User: The target is bacterial chloramphenicol acetyltransferase: MKIIDIESWNRKEHFEFFSQMASPYFGFTTEVDCTKAYQYAKENRHSFFATYLHRSMLAVNAVDELKLRIVEGKVVLYDTIHAGSTIAREDGTFGFAFIPFSEDFRGFNARMQKEIEAVQQSSGLRLKNGDIGKDLIRHTTIPWNSFSALLHPTGFNNSESVPKITFGKFSIRDGKKYLPVSVEAHHGLADGLHLARYLEVFQRELDRD

The starting binder has 76 residues: GEEEENEKKKKRLTELYNQLKDYFENDDSMSAEEAREAAREFLRLYRALKKAGEIDEEVEKEFQDIGQIAVFMVAQ

Predicted starting complex, target first:
């Protein structure tokens, strides 16, 4: 973890300008070609979900601006960003999961399995010190459709700067599988270029053998 | 007996696995509500088998392949 010296930071004016807006967050809704990742997951008997979540997290950790957070009025660059998500229980409640990132897929998947089990054995929201944490991406999965647009809440007041990534149900067109993805980030910390870099790296990871 | 009951659960789990797999591969076999209910039943059966010590290789494979996403689906 490294504290950014705001006074020497080339984004100082951008940060100050956007942080004063009522809604400083922005995002993209688009789709990625997940055909090769799906085939890879099936051939290796991996969960397709775990496969693309891991490859998305590889992409997140490759873009410094997606690792910036506002912590107690300071801008902090984390070394590693982890996967946050909600996990359902049999009784219809859910708990929060914090899946430690690993560059190795087997390591990441094992940590995900451990978190799933821990949530199943717990009750309530399963918050650590009443908080979700900041060195993570908040994930949502909307498995009901292949969305082409996602409306973000207006007036979203977030003293937190945690980006949100949302995945949908893939669609099939011309023999290819397209996975909807929405990325939302604090505009004081990231620009459209940085979200575009995330998507570019994510696509490259999805295409990797 | 208990062994026969656990075998019924495993057969039902495999049935739900196939239904959910078809749904995620864009088969129009189920509505979103039916898929959500199938995912909840899958998780209930998986938990029951795990509590009974009856998770065999096939049950684990079905959970890894499709059942994991049900955990994230139902939370939404």

How does it sit?

Expert: The binder's third helix lays Ile69, Val71 and Phe72 on a hydrophobic target patch that includes Phe49, Ile87 and Ile116. Its first two helices reach target Pro143, Trp144 and Lys169, with salt bridges elsewhere. All structures and binding effects here come from computer models, not measurements.

User: Binder Arg36 lies against target Trp144, Arg44 against Glu90, Phe63 grazes Gln113, and Asp65 pairs with Lys42. Does changing arginine 36 to glycine, arginine 44 to lysine, phenylalanine 63 to isoleucine and aspartate 65 to glutamine improve or worsen binding?

Expert: It worsens predicted binding, so the starting design remains the parent. No reliable pose emerges. Losing a salt bridge and putting glycine in a helix could both hurt, but no mutation can be singled out.

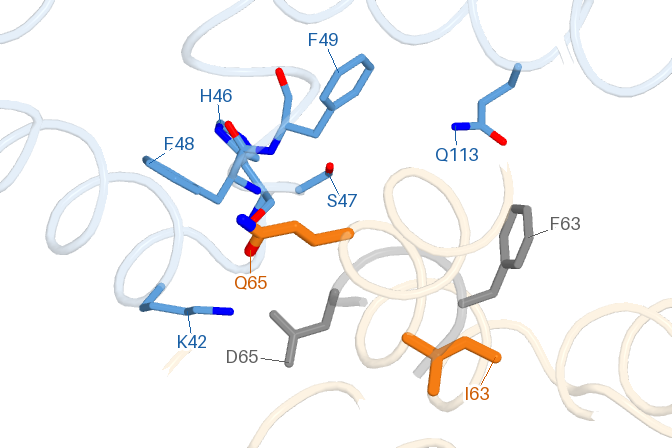
Aspartate 65 to glutamine and phenylalanine 63 to isoleucine, overlaid on the parent's pose near target Lys42 and Gln113, with old side chains gray, new ones orange and target residues blue. These views use one predicted model apiece and draw its polar contacts as dashes; some don't hold up in repeat predictions, and the text doesn't count them.

User: Binder Glu25 hydrogen-bonds to target Tyr38, and Gln68 to Ser47 and Gln113. Gln64 brushes that area, while Phe72 contacts Phe49, Ser85 and Ile87. How is binding affected by glutamate 25 to methionine, glutamine 64 to leucine, glutamine 68 to asparagine and phenylalanine 72 to tyrosine together?

Expert: Negatively, by prediction, and the parent stays. This mutant cannot be placed with confidence. A hydroxyl at 72 might suit its greasy surroundings poorly, though that mutation is not isolated.

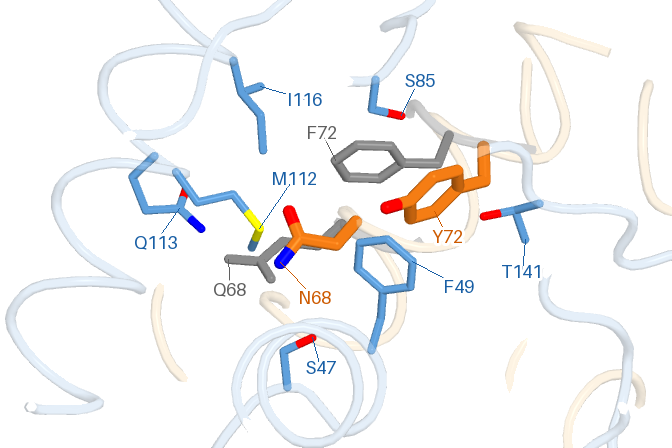
Phenylalanine 72 to tyrosine and glutamine 68 to asparagine, overlaid on the parent's pose near target Ser47, Phe49 and Gln113.

User: Gly67, in the binder's third helix, has no consistent target contact. Does the glycine 67 to tyrosine mutant lose affinity?

Expert: No, it gains a great deal of predicted affinity and becomes the parent. The ring rests on target Ile116. It probably covers exposed hydrophobic surface, and replacing glycine may also steady the helix.

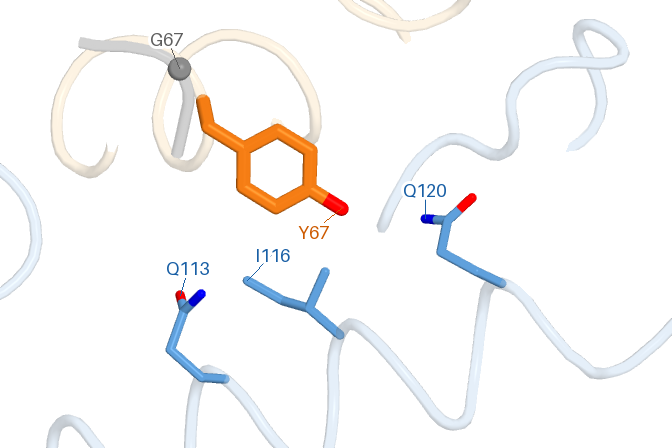
Glycine 67 to tyrosine, beside target Gln113, Ile116 and Gln120.

User: Binder Met73 leans on target Pro143 and Trp144. Would methionine 73 to glycine make a stronger or weaker binder?

Expert: Much stronger, in the prediction, and it is carried forward. The Gly73 backbone hydrogen-bonds to target Trp144, and binder Phe24, Ala39 and Val74 now pack around that tryptophan. Methionine seems to have been taking up room the indole ring can use.

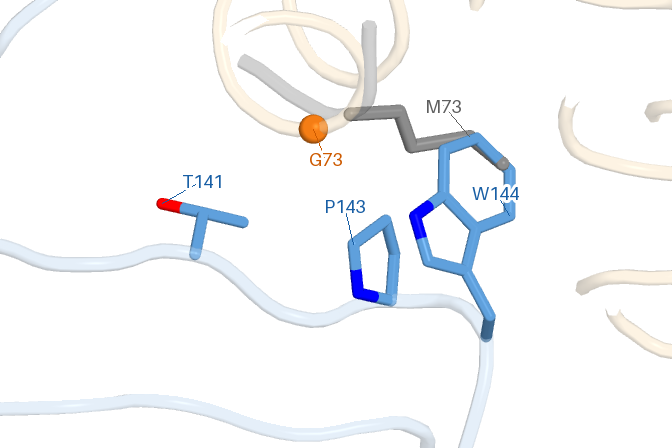
Methionine 73 to glycine, beside target Pro143 and Trp144.

User: Binder Gln64 now hydrogen-bonds to target Asn109 and lies against Gln113. Does glutamine 64 to arginine retain, exceed or fall short of the parent's binding?

Expert: It retains the computed binding, and the parent stays. Arginine keeps the contact with target Gln113 but loses the hydrogen bond, which apparently contributes little.

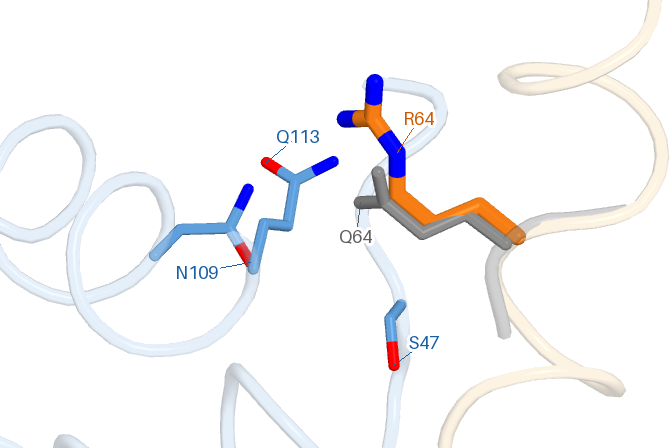
Glutamine 64 to arginine, near target Asn109 and Gln113.

User: Arg47, in the binder's second helix, forms salt bridges with target Glu90 and Glu117 and touches Gln120. Can you tell me whether arginine 47 to lysine improves or worsens binding?

Expert: Neither; it looks neutral in the model, so arginine stays. Lysine holds only target Glu90, suggesting that a positive charge near that glutamate is sufficient.

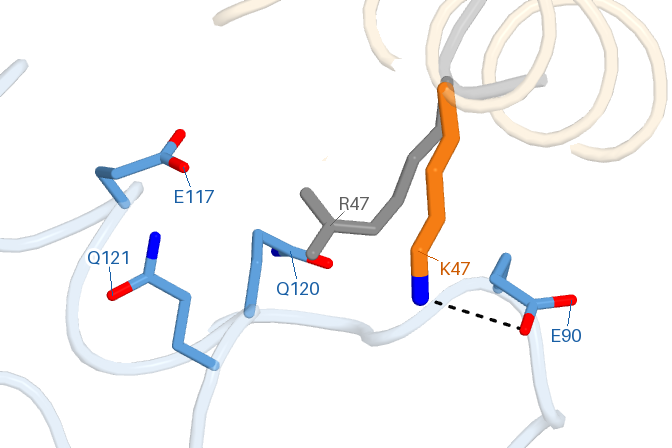
Arginine 47 to lysine, near target Glu90 and Glu117.

User: Binder Ile69 sits against target Phe49 and Pro143. What does isoleucine 69 to leucine do to binding?

Expert: It improves predicted binding, giving a new parent. Leu69 touches only target Phe49, while binder Leu43 gains contact with target Ala88 and Glu90 and some packing elsewhere is lost. Leucine favors helices more than the beta-branched isoleucine does, and may let the binder settle better.

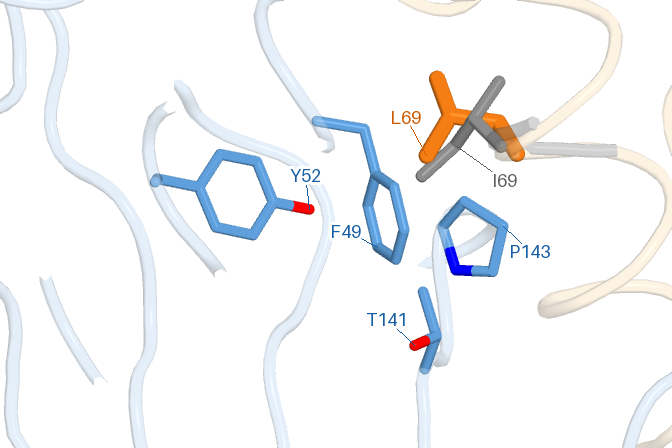
Isoleucine 69 to leucine, near target Phe49 and Pro143.

User: Tyr23, in the binder's first helix, touches target Trp144 and Lys169, hydrogen-bonding to the former's backbone and, through its own backbone, to the latter. Does tyrosine 23 to tryptophan cost affinity?

Expert: Yes, predicted affinity drops, and tyrosine is kept. Trp23 touches both residues without those hydrogen bonds, and binder Phe24 shifts from target Pro143 and Trp144 to Phe48 and Phe170. The larger ring probably disturbs the fit around Trp144.

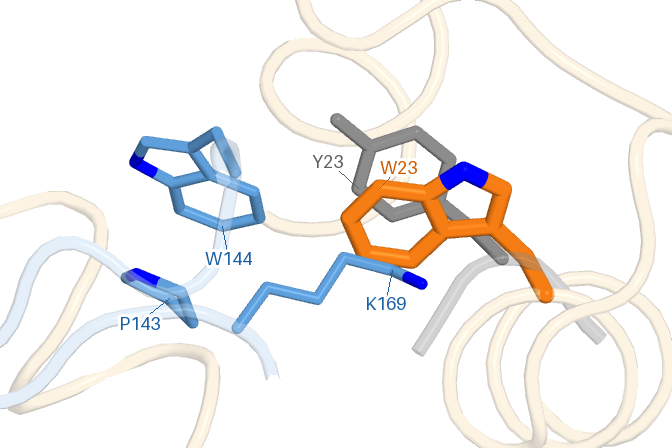
Tyrosine 23 to tryptophan, beside target Trp144 and Lys169.

User: Binder Gln68 hydrogen-bonds to target Ser47, Asn109 and Gln113, and contacts Phe49 and Met112. With glutamine 68 to leucine, would you call the binder stronger or weaker?

Expert: Neither; it is predicted to be comparable, so the parent is unchanged. Leucine keeps the contacts with target Phe49 and Met112. Burying a hydrophobic side chain may offset the lost hydrogen bonds.

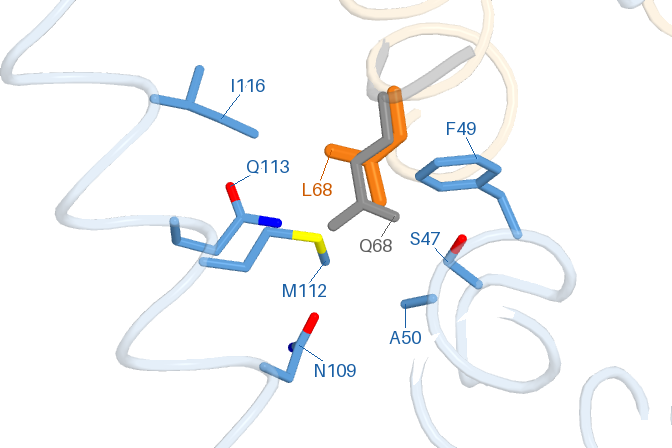
Glutamine 68 to leucine, near target Ser47, Phe49 and Met112.

User: Binder Asn26 hydrogen-bonds to target Lys169 and the Phe170 backbone, Lys61 sits by the like-charged Arg45, and Gln76 hydrogen-bonds to Thr86 and touches Thr140. How do asparagine 26 to proline, lysine 61 to leucine, glutamine 76 to asparagine and, again, glutamine 68 to leucine together compare with the parent?

Expert: They exceed its predicted binding, and all are carried forward. Pro26, in a loop, rests on target Phe170 and Ile172. Leu61 meets target Arg45 without repulsion, Asn76 hydrogen-bonds to the Thr141 backbone, and Leu68 contacts Phe49 and Met112. Since Leu68 alone is neutral, the others probably contribute, but their shares are unknown.

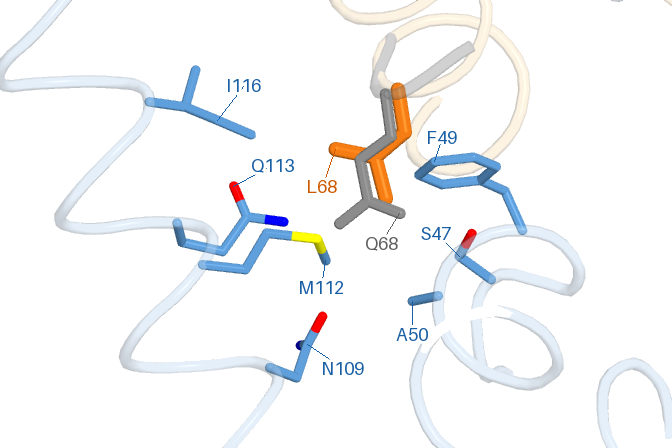
Glutamine 68 to leucine in the combined mutant, near target Phe49 and Met112.

User: With binder Leu68 on target Phe49 and Met112, does leucine 68 to aspartate help or hurt?

Expert: Neither, as modelled, and leucine stays. Aspartate still touches target Phe49 and hydrogen-bonds to Ser47 and Gln113. The position seems to straddle polar and hydrophobic surface and can use either.

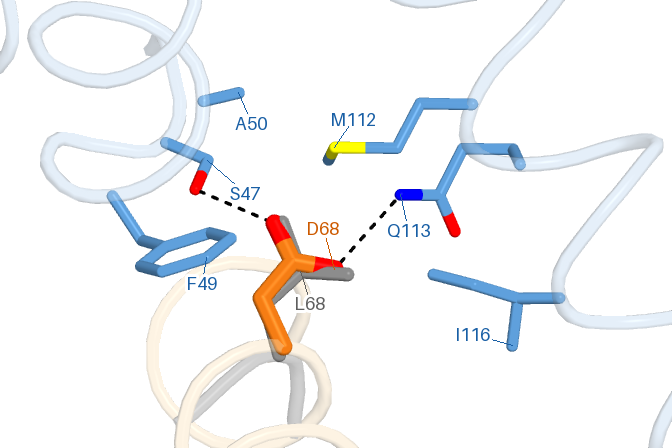
Leucine 68 to aspartate, near target Ser47, Phe49 and Gln113.

User: Binder Glu25 now only skims target Tyr38, Phe170 and Ile172. How is binding affected by glutamate 25 to aspartate?

Expert: It isn't, really, in the prediction, and the parent stands. Aspartate is just as peripheral, so shortening the side chain probably has little to disrupt.

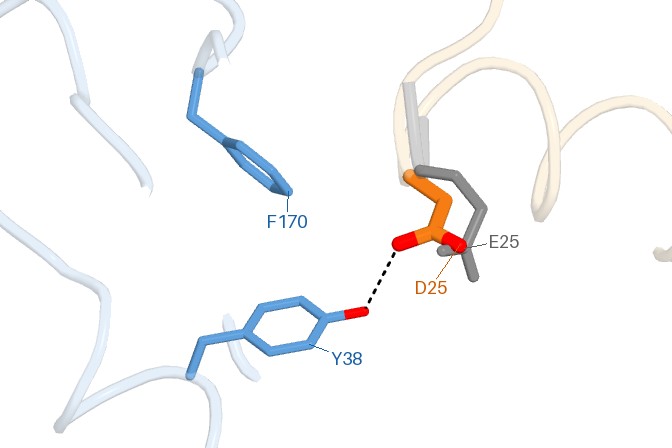
Glutamate 25 to aspartate, near target Tyr38 and Phe170.

User: Binder Tyr23 still hydrogen-bonds to the target's Trp144 backbone and contacts Lys169. Does the tyrosine 23 to phenylalanine mutant lose affinity?

Expert: No, predicted affinity is preserved, though the parent stays. Phenylalanine lies against both target residues and keeps the backbone hydrogen bond to Lys169. The hydroxyl appears dispensable, which points to size as tryptophan's problem.

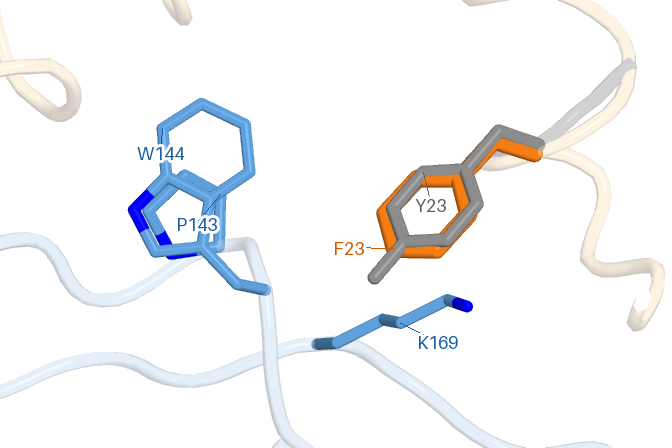
Tyrosine 23 to phenylalanine, beside target Trp144 and Lys169.

User: Binder Leu61 touches target Arg45, Leu69 touches Phe49, and Gly73 hydrogen-bonds to Trp144. Would leucine 61 to glutamate, leucine 69 to threonine and glycine 73 to alanine, along with tyrosine 23 to phenylalanine, give a stronger or weaker binder?

Expert: Weaker, by prediction, so none is kept. Glu61 gains a salt bridge with target Arg45, but Thr69 leaves Phe49 for Pro143, and Ala73 presses on Thr141, Pro143 and Trp144 without the hydrogen bond. Phe23 sits as it does alone, where it is neutral. Positions 69 and 73 are plausible causes, though neither is isolated.

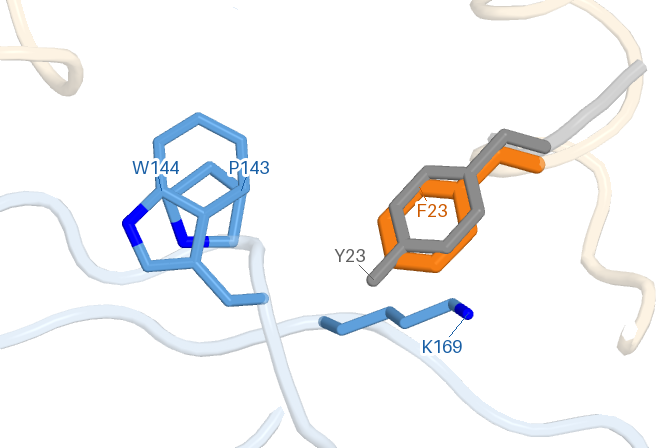
Tyrosine 23 to phenylalanine in the combined mutant, beside target Pro143, Trp144 and Lys169.

User: Binder Gln64 now hydrogen-bonds to the target's Arg45 backbone and touches Ser47. Does glutamine 64 to serine match, exceed or fall short of the parent?

Expert: It matches the parent's computed binding and is not adopted. Serine hardly reaches target Ser47 and Gln113. With arginine also neutral, this position seems to carry little of the interface.

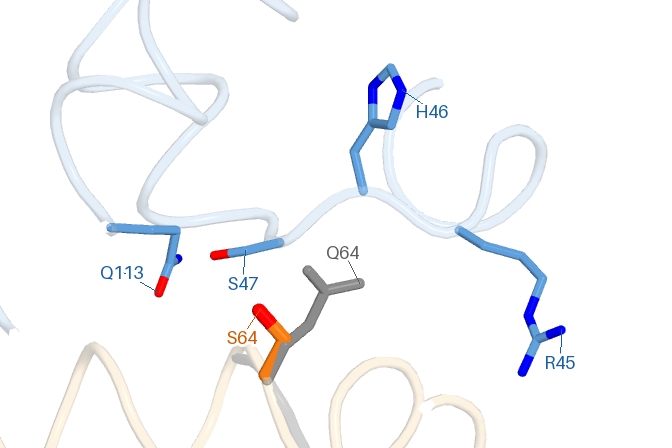
Glutamine 64 to serine, near target Arg45, Ser47 and Gln113.

User: Which design is best overall, and what does this target want?

Expert: The best carries Pro26, Leu61, Tyr67, Leu68, Leu69, Gly73 and Asn76, and is predicted to bind far better than the start: GEEEENEKKKKRLTELYNQLKDYFEPDDSMSAEEAREAAREFLRLYRALKKAGEIDEEVELEFQDIYLLAVFGVAN

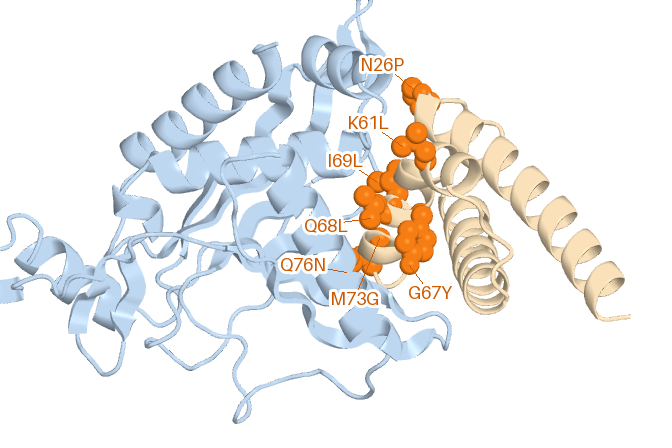
The whole final complex, with the target pale blue, the binder pale orange and side chains that differ from the start as orange spheres.

The predictions favor a hydrophobic third helix, with binder Leu69 on target Phe49, Val71 on Ile87 and Ile116, and Phe72 nestled among those same target residues. Tyrosine at 67 brings a large predicted gain, although its contact with target Ile116 is not evident in the final model. Glycine at 73 brings another, apparently by letting binder Phe24, Ala39 and Val74 close around target Trp144.

They also favor tyrosine or phenylalanine at binder position 23, and accept arginine or lysine at 47, facing target Glu90. Pro26, Leu61 and Asn76 are supported only as a group, while positions 25, 64 and 68 tolerate the single mutations tried. They argue against tryptophan at 23, glycine at 67, a bulky side chain like methionine at 73 and, more tentatively, beta-branched residues at 69.